# Tuning a minibinder against the TRAM domain of RimO

The target is the TRAM domain of RimO, the ribosomal protein uS12 methylthiotransferase of *Alkalilimnicola ehrlichii*: ARRVGTECTVLLDAVDGDAAVGRSQLEAPEVDGVIHLRGAEGCAPGQWVPARLEDADEHDLYGRVL

The starting design is a minibinder of 92 residues: MSEEEREEARKEAVDRLFAAFMKAQAPLILRRARERGISSAFEEAEEEFRRFMRRIAGFIDPQMRLIYRVRFRLFLSDVRRAIRRILAEEAQ

Modelled complex:
């Protein structure tokens, strides 16, 4: 499903500077892609962060930490 | 030079190479999108990224490899959104 323009909570798997990657708590069985985020300064792996989704490709989602 | 200083210098050098790679990609993607379509341009950008990563593979660990891919994917998202804006403006 297309979720661009929405907000969600993302569990961070990895963080480096302003960039991070994680997964959503939504529909795990039907959503295998990862969520790439900018604006992650100060965040750490294992954290749940609020994010706004800004783009998608065939597999993954892209956005920013709020 | 200590081993710690060598490691940091190596990381800085690879970061500079990555930044230069990224800076070169945006105009190439736009040109290729105009010539062959956006789908083809992104496929070619992914292939060029894979080649770049192979060239630096001996200088980075797996965590750095993951982060560079994340940064590259975010960059492609920026380019996609920029192209969408250009097309929307042209339609007005």
């Amino acid at each position: 499903a297309r979720r661009v323009g929405t907000e969600c909570t993302v569990l961070l798997d990895a963080v480096d500077g302003d960039a991070a990657v994680g997964r959503s708590q939504l529909e795990a069985p039907e959503v295998d892609g990862v969520i790439h985020l900018r604006g992650a300064e100060g965040c750490a792996p294992g954290q749940w962060v609020p994010a706004r989704l800004e783009d998608a490709d065939e597999h993954d989602l892209y956005g920013r930490v709020l | 030079m200590s081993e710690e200083e060598r490691e940091e210098a190596r990381k800085e050098a690879v970061d500079r190479l990555f930044a230069a790679f990224m800076k070169a990609q945006a105009p190439l993607i736009l040109r290729r999108a105009r010539e062959r379509g956006i789908s083809s341009a992104f496929e070619e950008a992914e292939e060029e990224f894979r080649r770049f990563m192979r060239r630096i593979a001996g200088f980075i660990d797996p965590q750095m490899r993951l982060i560079y891919r994340v940064r590259f994917r975010l960059f492609l998202s920026d380019v996609r959104r920029a192209i969408r804006r250009i097309l929307a403006e042209e339609a007005q």

The site lies mostly on the target's beta strands. At one end, Ala14, Val15, Ala19 and Val21 offer small nonpolar side chains near acidic Asp16. His36, Leu37, Arg38 and Tyr62 continue the surface, bordered by the negative charges of Glu54, Asp55, Asp57 and Asp60. The binder meets this site with its third helix.

All structures here are computer models, and the effects on binding are predicted from them rather than measured. Each mutant is built from the best design so far and compared with it.

## I67F + D78N

The first mutant combines I67F and D78N, both in helix 3, and scores far below the starting design. Originally, binder Ile67 rests against target Asp16, and binder Asp78 forms a salt bridge with target Arg38. Phenylalanine adds a rigid ring, while asparagine removes the charge behind that bridge. The mutant cannot be placed reliably on the target, and either replacement could be responsible.

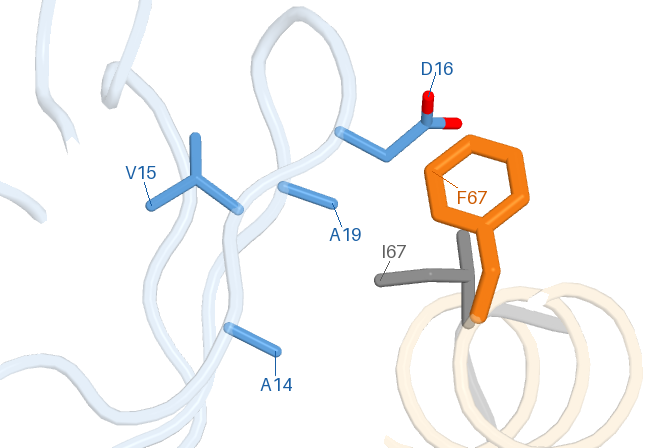
I67F laid onto the earlier design's pose, with the old side chain gray, the new one orange, and target Ala14, Val15, Asp16 and Ala19 blue. Each close-up shows one of several predicted models, with close polar atoms joined by dashes; a bond that most other predictions lack is treated as absent in the text.

## S77V

S77V is predicted to diminish binding. Binder Ser77, in helix 3, hydrogen-bonds to target Asp55 and nestles against both it and Tyr62. Valine has no hydroxyl to donate that bond, and its branched side chain needs more room. Either difference may matter, though the mutant's placement is too uncertain to tell.

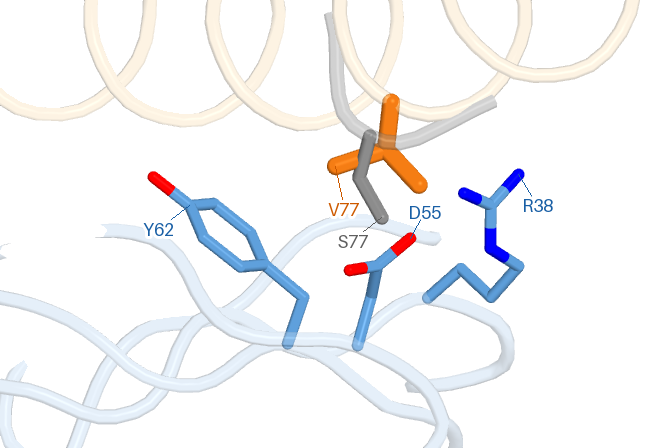
S77V beside target Arg38, Asp55 and Tyr62.

## R71K

Although it preserves the positive charge, R71K scores below the starting design. Binder Arg71 reaches from helix 3 to form salt bridges with target Asp16 and Asp18, hydrogen-bond to the Asp16 backbone and touch Ala19. Lysine's compact amine may be unable to span the same partners as arginine's broad guanidinium group, but no trustworthy complex emerges to confirm this.

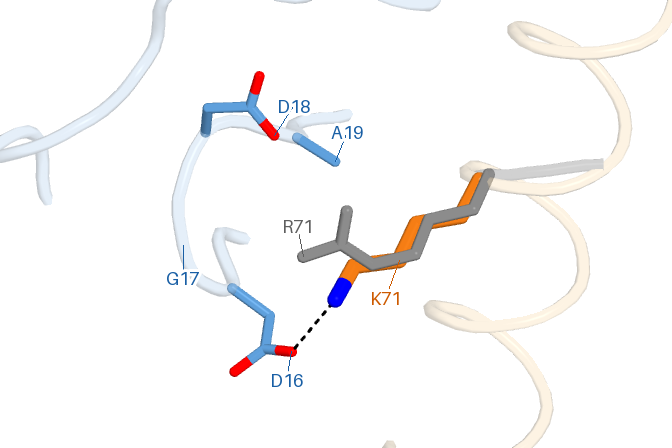
R71K with target Asp16, Gly17, Asp18 and Ala19.

## R73K

The same exchange two positions along, R73K, is predicted to boost binding. Binder Arg73 lies against target His36 and Tyr62, hydrogen-bonds to that tyrosine, and pairs with Asp57 and Asp60. Lysine keeps the ring contacts and the Asp57 salt bridge but gives up the rest.

Those losses do not explain the gain, although a smaller charged group may sit more comfortably here. R73K is carried forward in the best design so far.

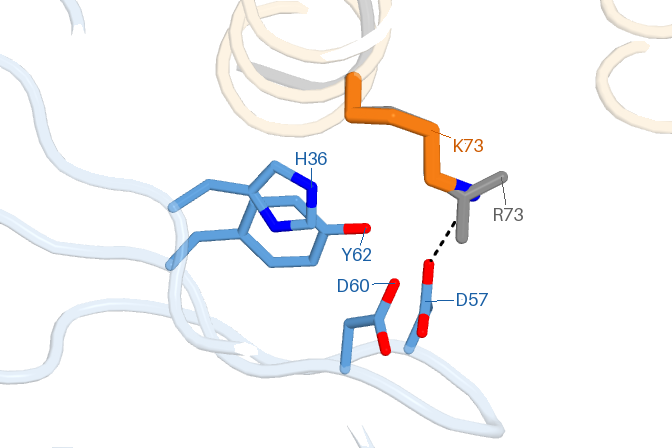
R73K among target His36, Asp57, Asp60 and Tyr62.

## R71K alongside Lys73

Repeated on this background, R71K scores far below the best design so far. Binder Lys71 still touches target Asp16 and Ala19 and pairs with the Asp16 charge, but the backbone hydrogen bond and the Asp18 salt bridge disappear. Elsewhere, binder Ile67 gains contact with target Ala14, while binder Ser77 loses its packing against target Asp55. The thinner polar network plausibly contributes to the drop.

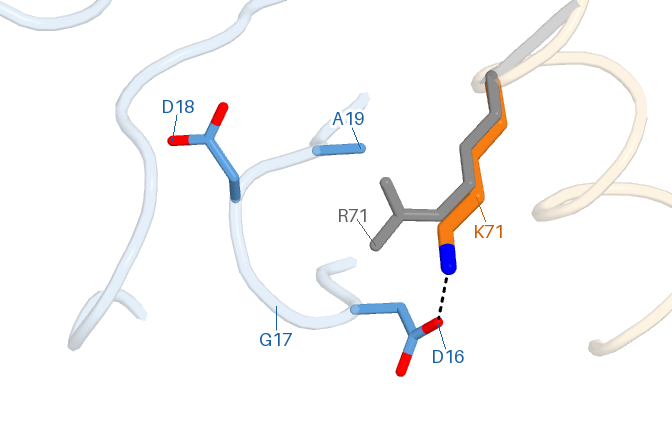
R71K next to the target stretch from Asp16 to Ala19.

## R80Y

R80Y is expected to hurt binding badly. Binder Arg80, farther along helix 3, leans on target Asp55 and forms a salt bridge with it. Tyrosine puts a neutral ring where a flexible, positive side chain meets an acidic surface. Lost charge pairing is a likely cause, though the modelling finds no convincing arrangement for this mutant.

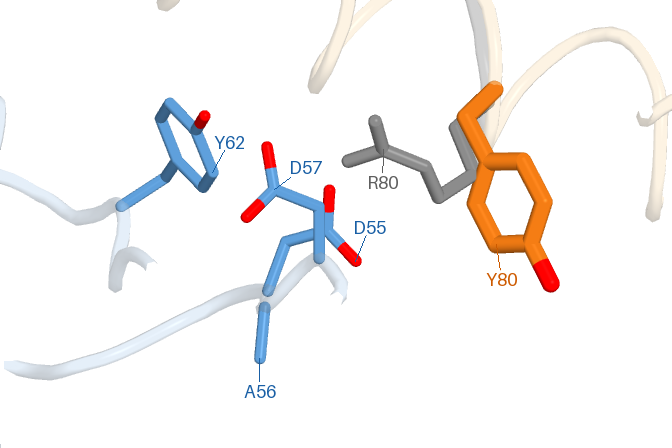
R80Y overlaid on the earlier design's pose, near target Asp55, Ala56, Asp57 and Tyr62.

## R71Y + L74Y

Together, R71Y and L74Y are predicted to diminish binding sharply. Binder Leu74 sits in the middle of the binding face, against target His36 and Leu37, with a hydrogen bond involving backbone linking it to Arg38. Tyrosine may be too large there, and at binder position 71 it removes the charge that attracts target Asp16 and Asp18. The new contacts are uncertain, and the two effects cannot be separated.

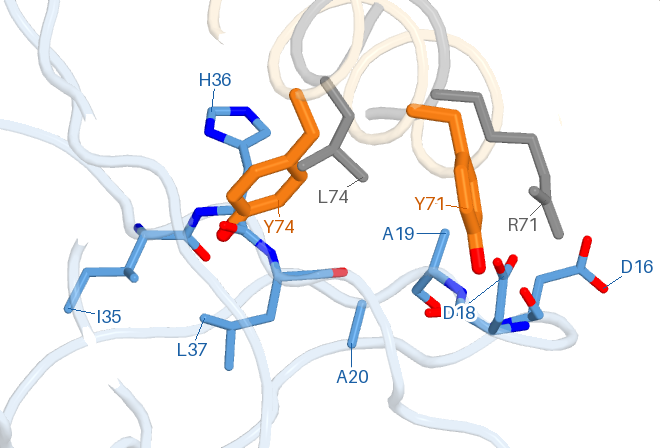
R71Y + L74Y on the earlier design's pose, with target residues including Asp16, Asp18, His36 and Leu37.

## S77E

The S77E mutant scores far below the best design so far. It trades the binder's small hydrogen-bond donor for a longer, negative side chain beside target Asp55. No dependable binding geometry results, but charge repulsion and crowding are reasonable suspects. Taken with the valine result, this suggests that serine's size and hydroxyl suit the spot.

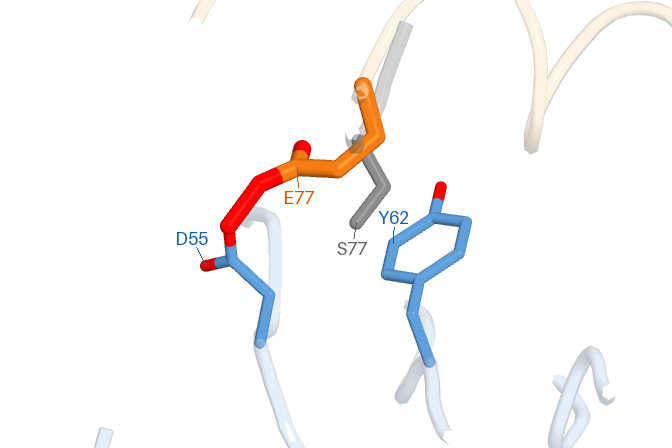
S77E with target Asp55 and Tyr62.

## R81K

R81K, also in helix 3, is expected to hurt binding considerably. Binder Arg81 forms a salt bridge with target Glu54 and lies against Asp55, close to the like charges of target Arg38 and Arg64. Lysine keeps the bridge and avoids those charges, but loses the Asp55 contact.

Binder Ile67 and Leu74 also pick up contacts with target Val15 and Arg38, respectively. Since the mutant still fares poorly, packing against Asp55 may matter more than these apparent gains.

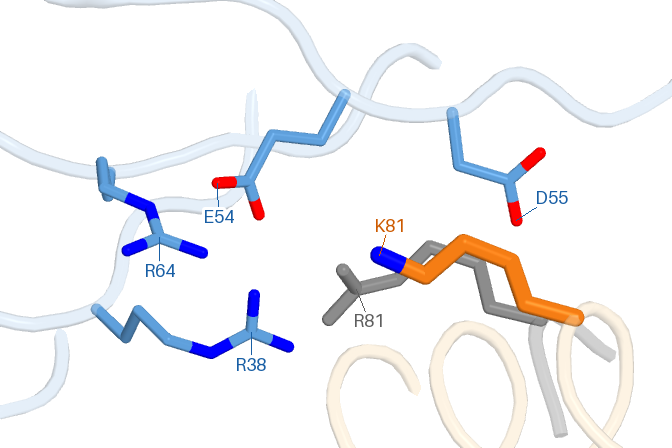
R81K among target Arg38, Glu54, Asp55 and Arg64.

## V70I + K73Y

Combining V70I with K73Y is predicted to diminish binding greatly. Binder Val70, in helix 3, fits against target Val21 and His36, while binder Lys73 touches target His36 and Tyr62 and pairs with Asp57. Both replacements add bulk near the histidine, and tyrosine also forfeits the salt bridge. Crowding or charge loss could explain the result, but the mutant's position on the target remains unresolved.

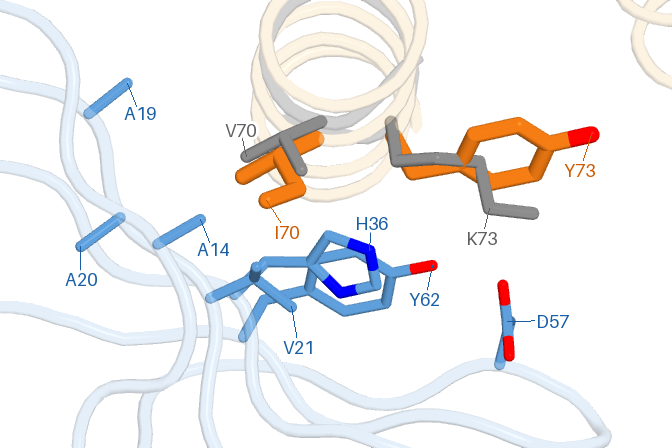
V70I + K73Y superimposed on the earlier design's pose, with target residues including Val21, His36, Asp57 and Tyr62.

## I67M

I67M scores above the best design so far. Where binder Ile67 touches only target Asp16, methionine lies across Ala14, Val15, Asp16 and Ala19. Its longer, unbranched chain can probably follow this surface of mostly small residues more closely. Met67 is carried forward with Lys73.

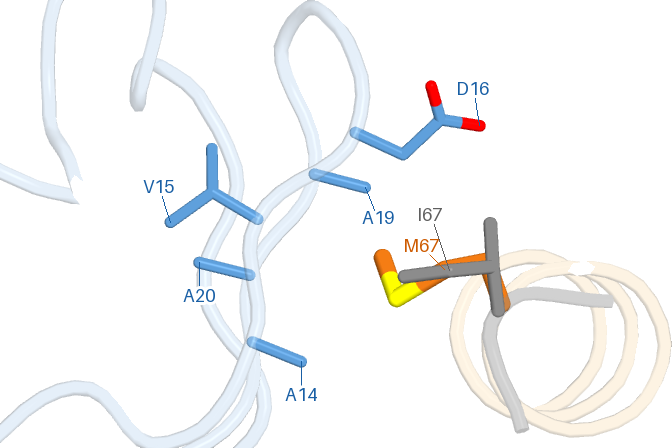
I67M beside target Ala14, Val15, Asp16, Ala19 and Ala20.

## R71K alongside Met67 and Lys73

This time R71K leaves predicted binding essentially unchanged. Binder Lys71 again keeps the target Asp16 salt bridge and Ala19 contact while losing the backbone hydrogen bond and the Asp18 bridge. Binder Leu74 gains contact with target Ala19.

The same local losses accompanied a large drop earlier, so their cost seems to depend on the background. Perhaps Met67 now steadies this end of the interface. With no advantage to lysine, Arg71 stays.

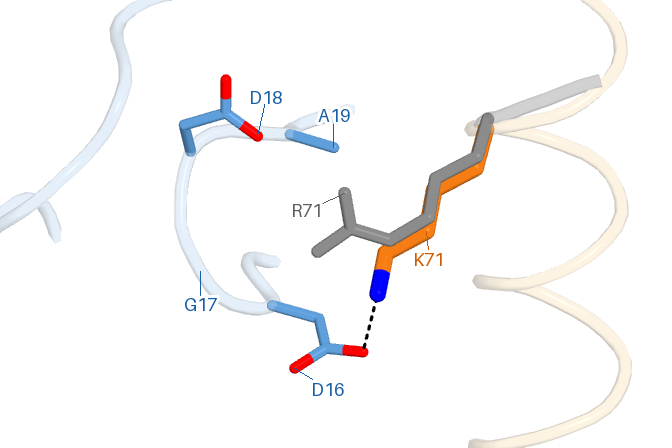
R71K near target Asp16, Gly17, Asp18 and Ala19.

## E7Q

E7Q scores about level with the best design so far. The replacement removes a negative charge from binder helix 1, where neither Glu7 nor Gln7 makes a lasting contact with the target. A neutral outcome fits that location, and the replacement is not kept.

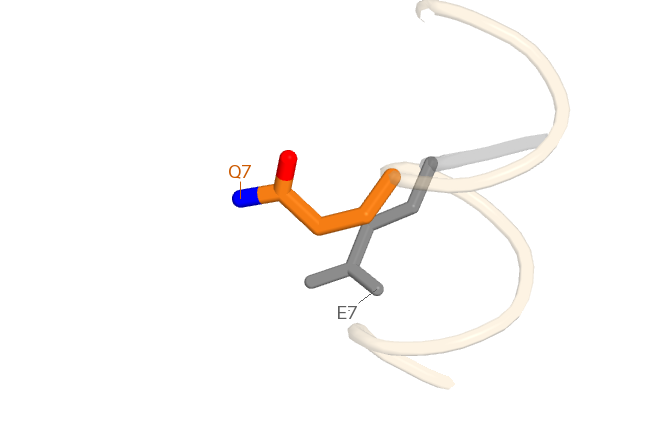
E7Q, with no target residue close enough to be drawn.

## F18L + R81M

The pair F18L and R81M is expected to help binding. Binder position 18, in helix 1, has no persistent target contact with either side chain. In the current background, binder Arg81 lies against target Glu54 and Asp55 and forms a salt bridge with Glu54. Methionine preserves that packing without the charge, and binder Leu74 gains contact with target Ala19.

Lysine at position 81 keeps the bridge, loses the packing and fares poorly, so packing may be the more valuable feature. However, F18L could act through the binder's own fold, and neither replacement is tested alone. Both are carried forward.

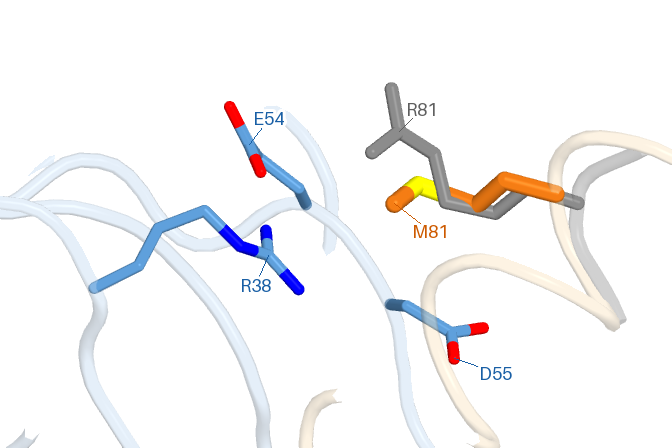
R81M with target Arg38, Glu54 and Asp55.

## Q63A

Predicted binding holds roughly steady with Q63A. Binder Gln63, early in helix 3, only grazes target Ala14 and Val15, and alanine makes no consistent contact. Such a marginal touch apparently contributes little. The design retains Gln63.

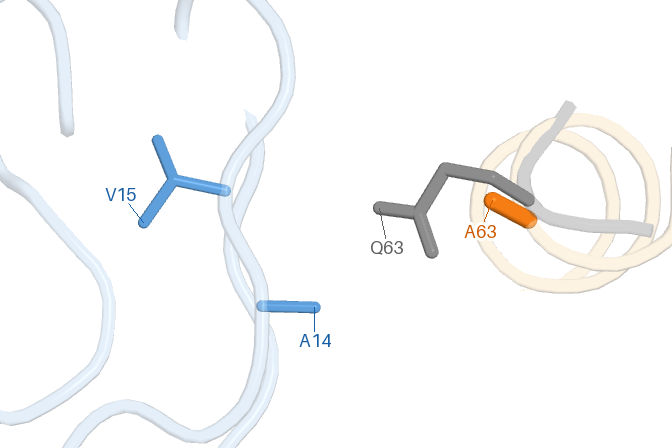
Q63A near target Ala14 and Val15.

## M67I + S77R

A mutant carrying M67I and S77R scores far below the best design so far. It removes the binder methionine that spans target Ala14, Val15, Asp16 and Ala19, along with the serine that hydrogen-bonds to target Asp55. Arginine complements an aspartate in charge but may be too big for the space beside target Tyr62.

No reliable complex is obtained. Because M67I also reverses an earlier gain, the drop cannot be assigned to arginine alone.

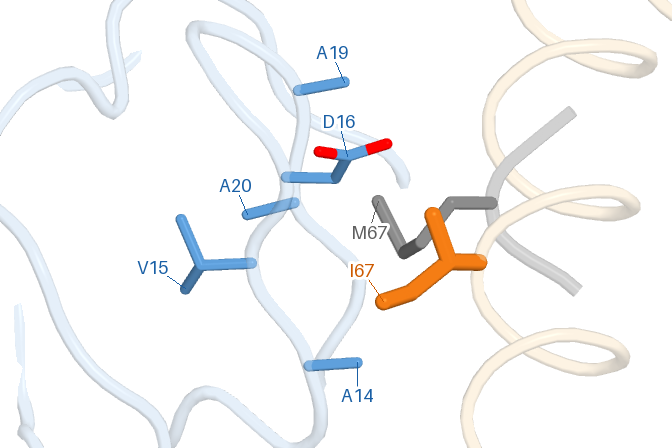
M67I beside target Ala14, Val15, Asp16, Ala19 and Ala20.

## F18L + I67M + R73K + R81M

The best design overall carries these four replacements, scores far above the start and has a confidently modelled interface.

Its sequence is: MSEEEREEARKEAVDRLLAAFMKAQAPLILRRARERGISSAFEEAEEEFRRFMRRIAGFIDPQMRLMYRVRFKLFLSDVRMAIRRILAEEAQ

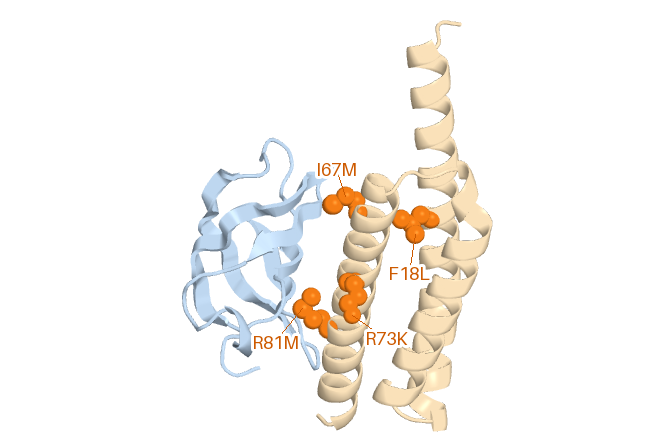
The whole final complex, with the target pale blue, the binder pale orange and the side chains that differ from the start as orange spheres.

## What this target wants from a binder

The predictions favor a helix that lays nonpolar side chains along the target's strands. Flexible binder Met67 covers the patch around target Ala14 and Ala19, while binder Val70 and Leu74 meet target His36 and its neighbors. At binder position 81, they favor a side chain that packs against target Asp55, and it apparently need not be charged. Position 77 does best as a small hydrogen-bond donor, with serine ahead of valine and glutamate.

Around this core, the models favor complementary charges. Binder Arg71 and, from helix 1, Lys11 pair with target Asp16. Binder Lys73 pairs with target Asp57, binder Arg80 and Arg84 with target Asp55, and binder Asp78 with target Arg38.

The predictions argue against bulk or negative charge at position 77, and against new aromatic rings on the binding face, although only R80Y tests such a ring alone. They also distinguish arginine from lysine: lysine is favored at binder position 73, strongly disfavored at 81, and at best neutral at 71.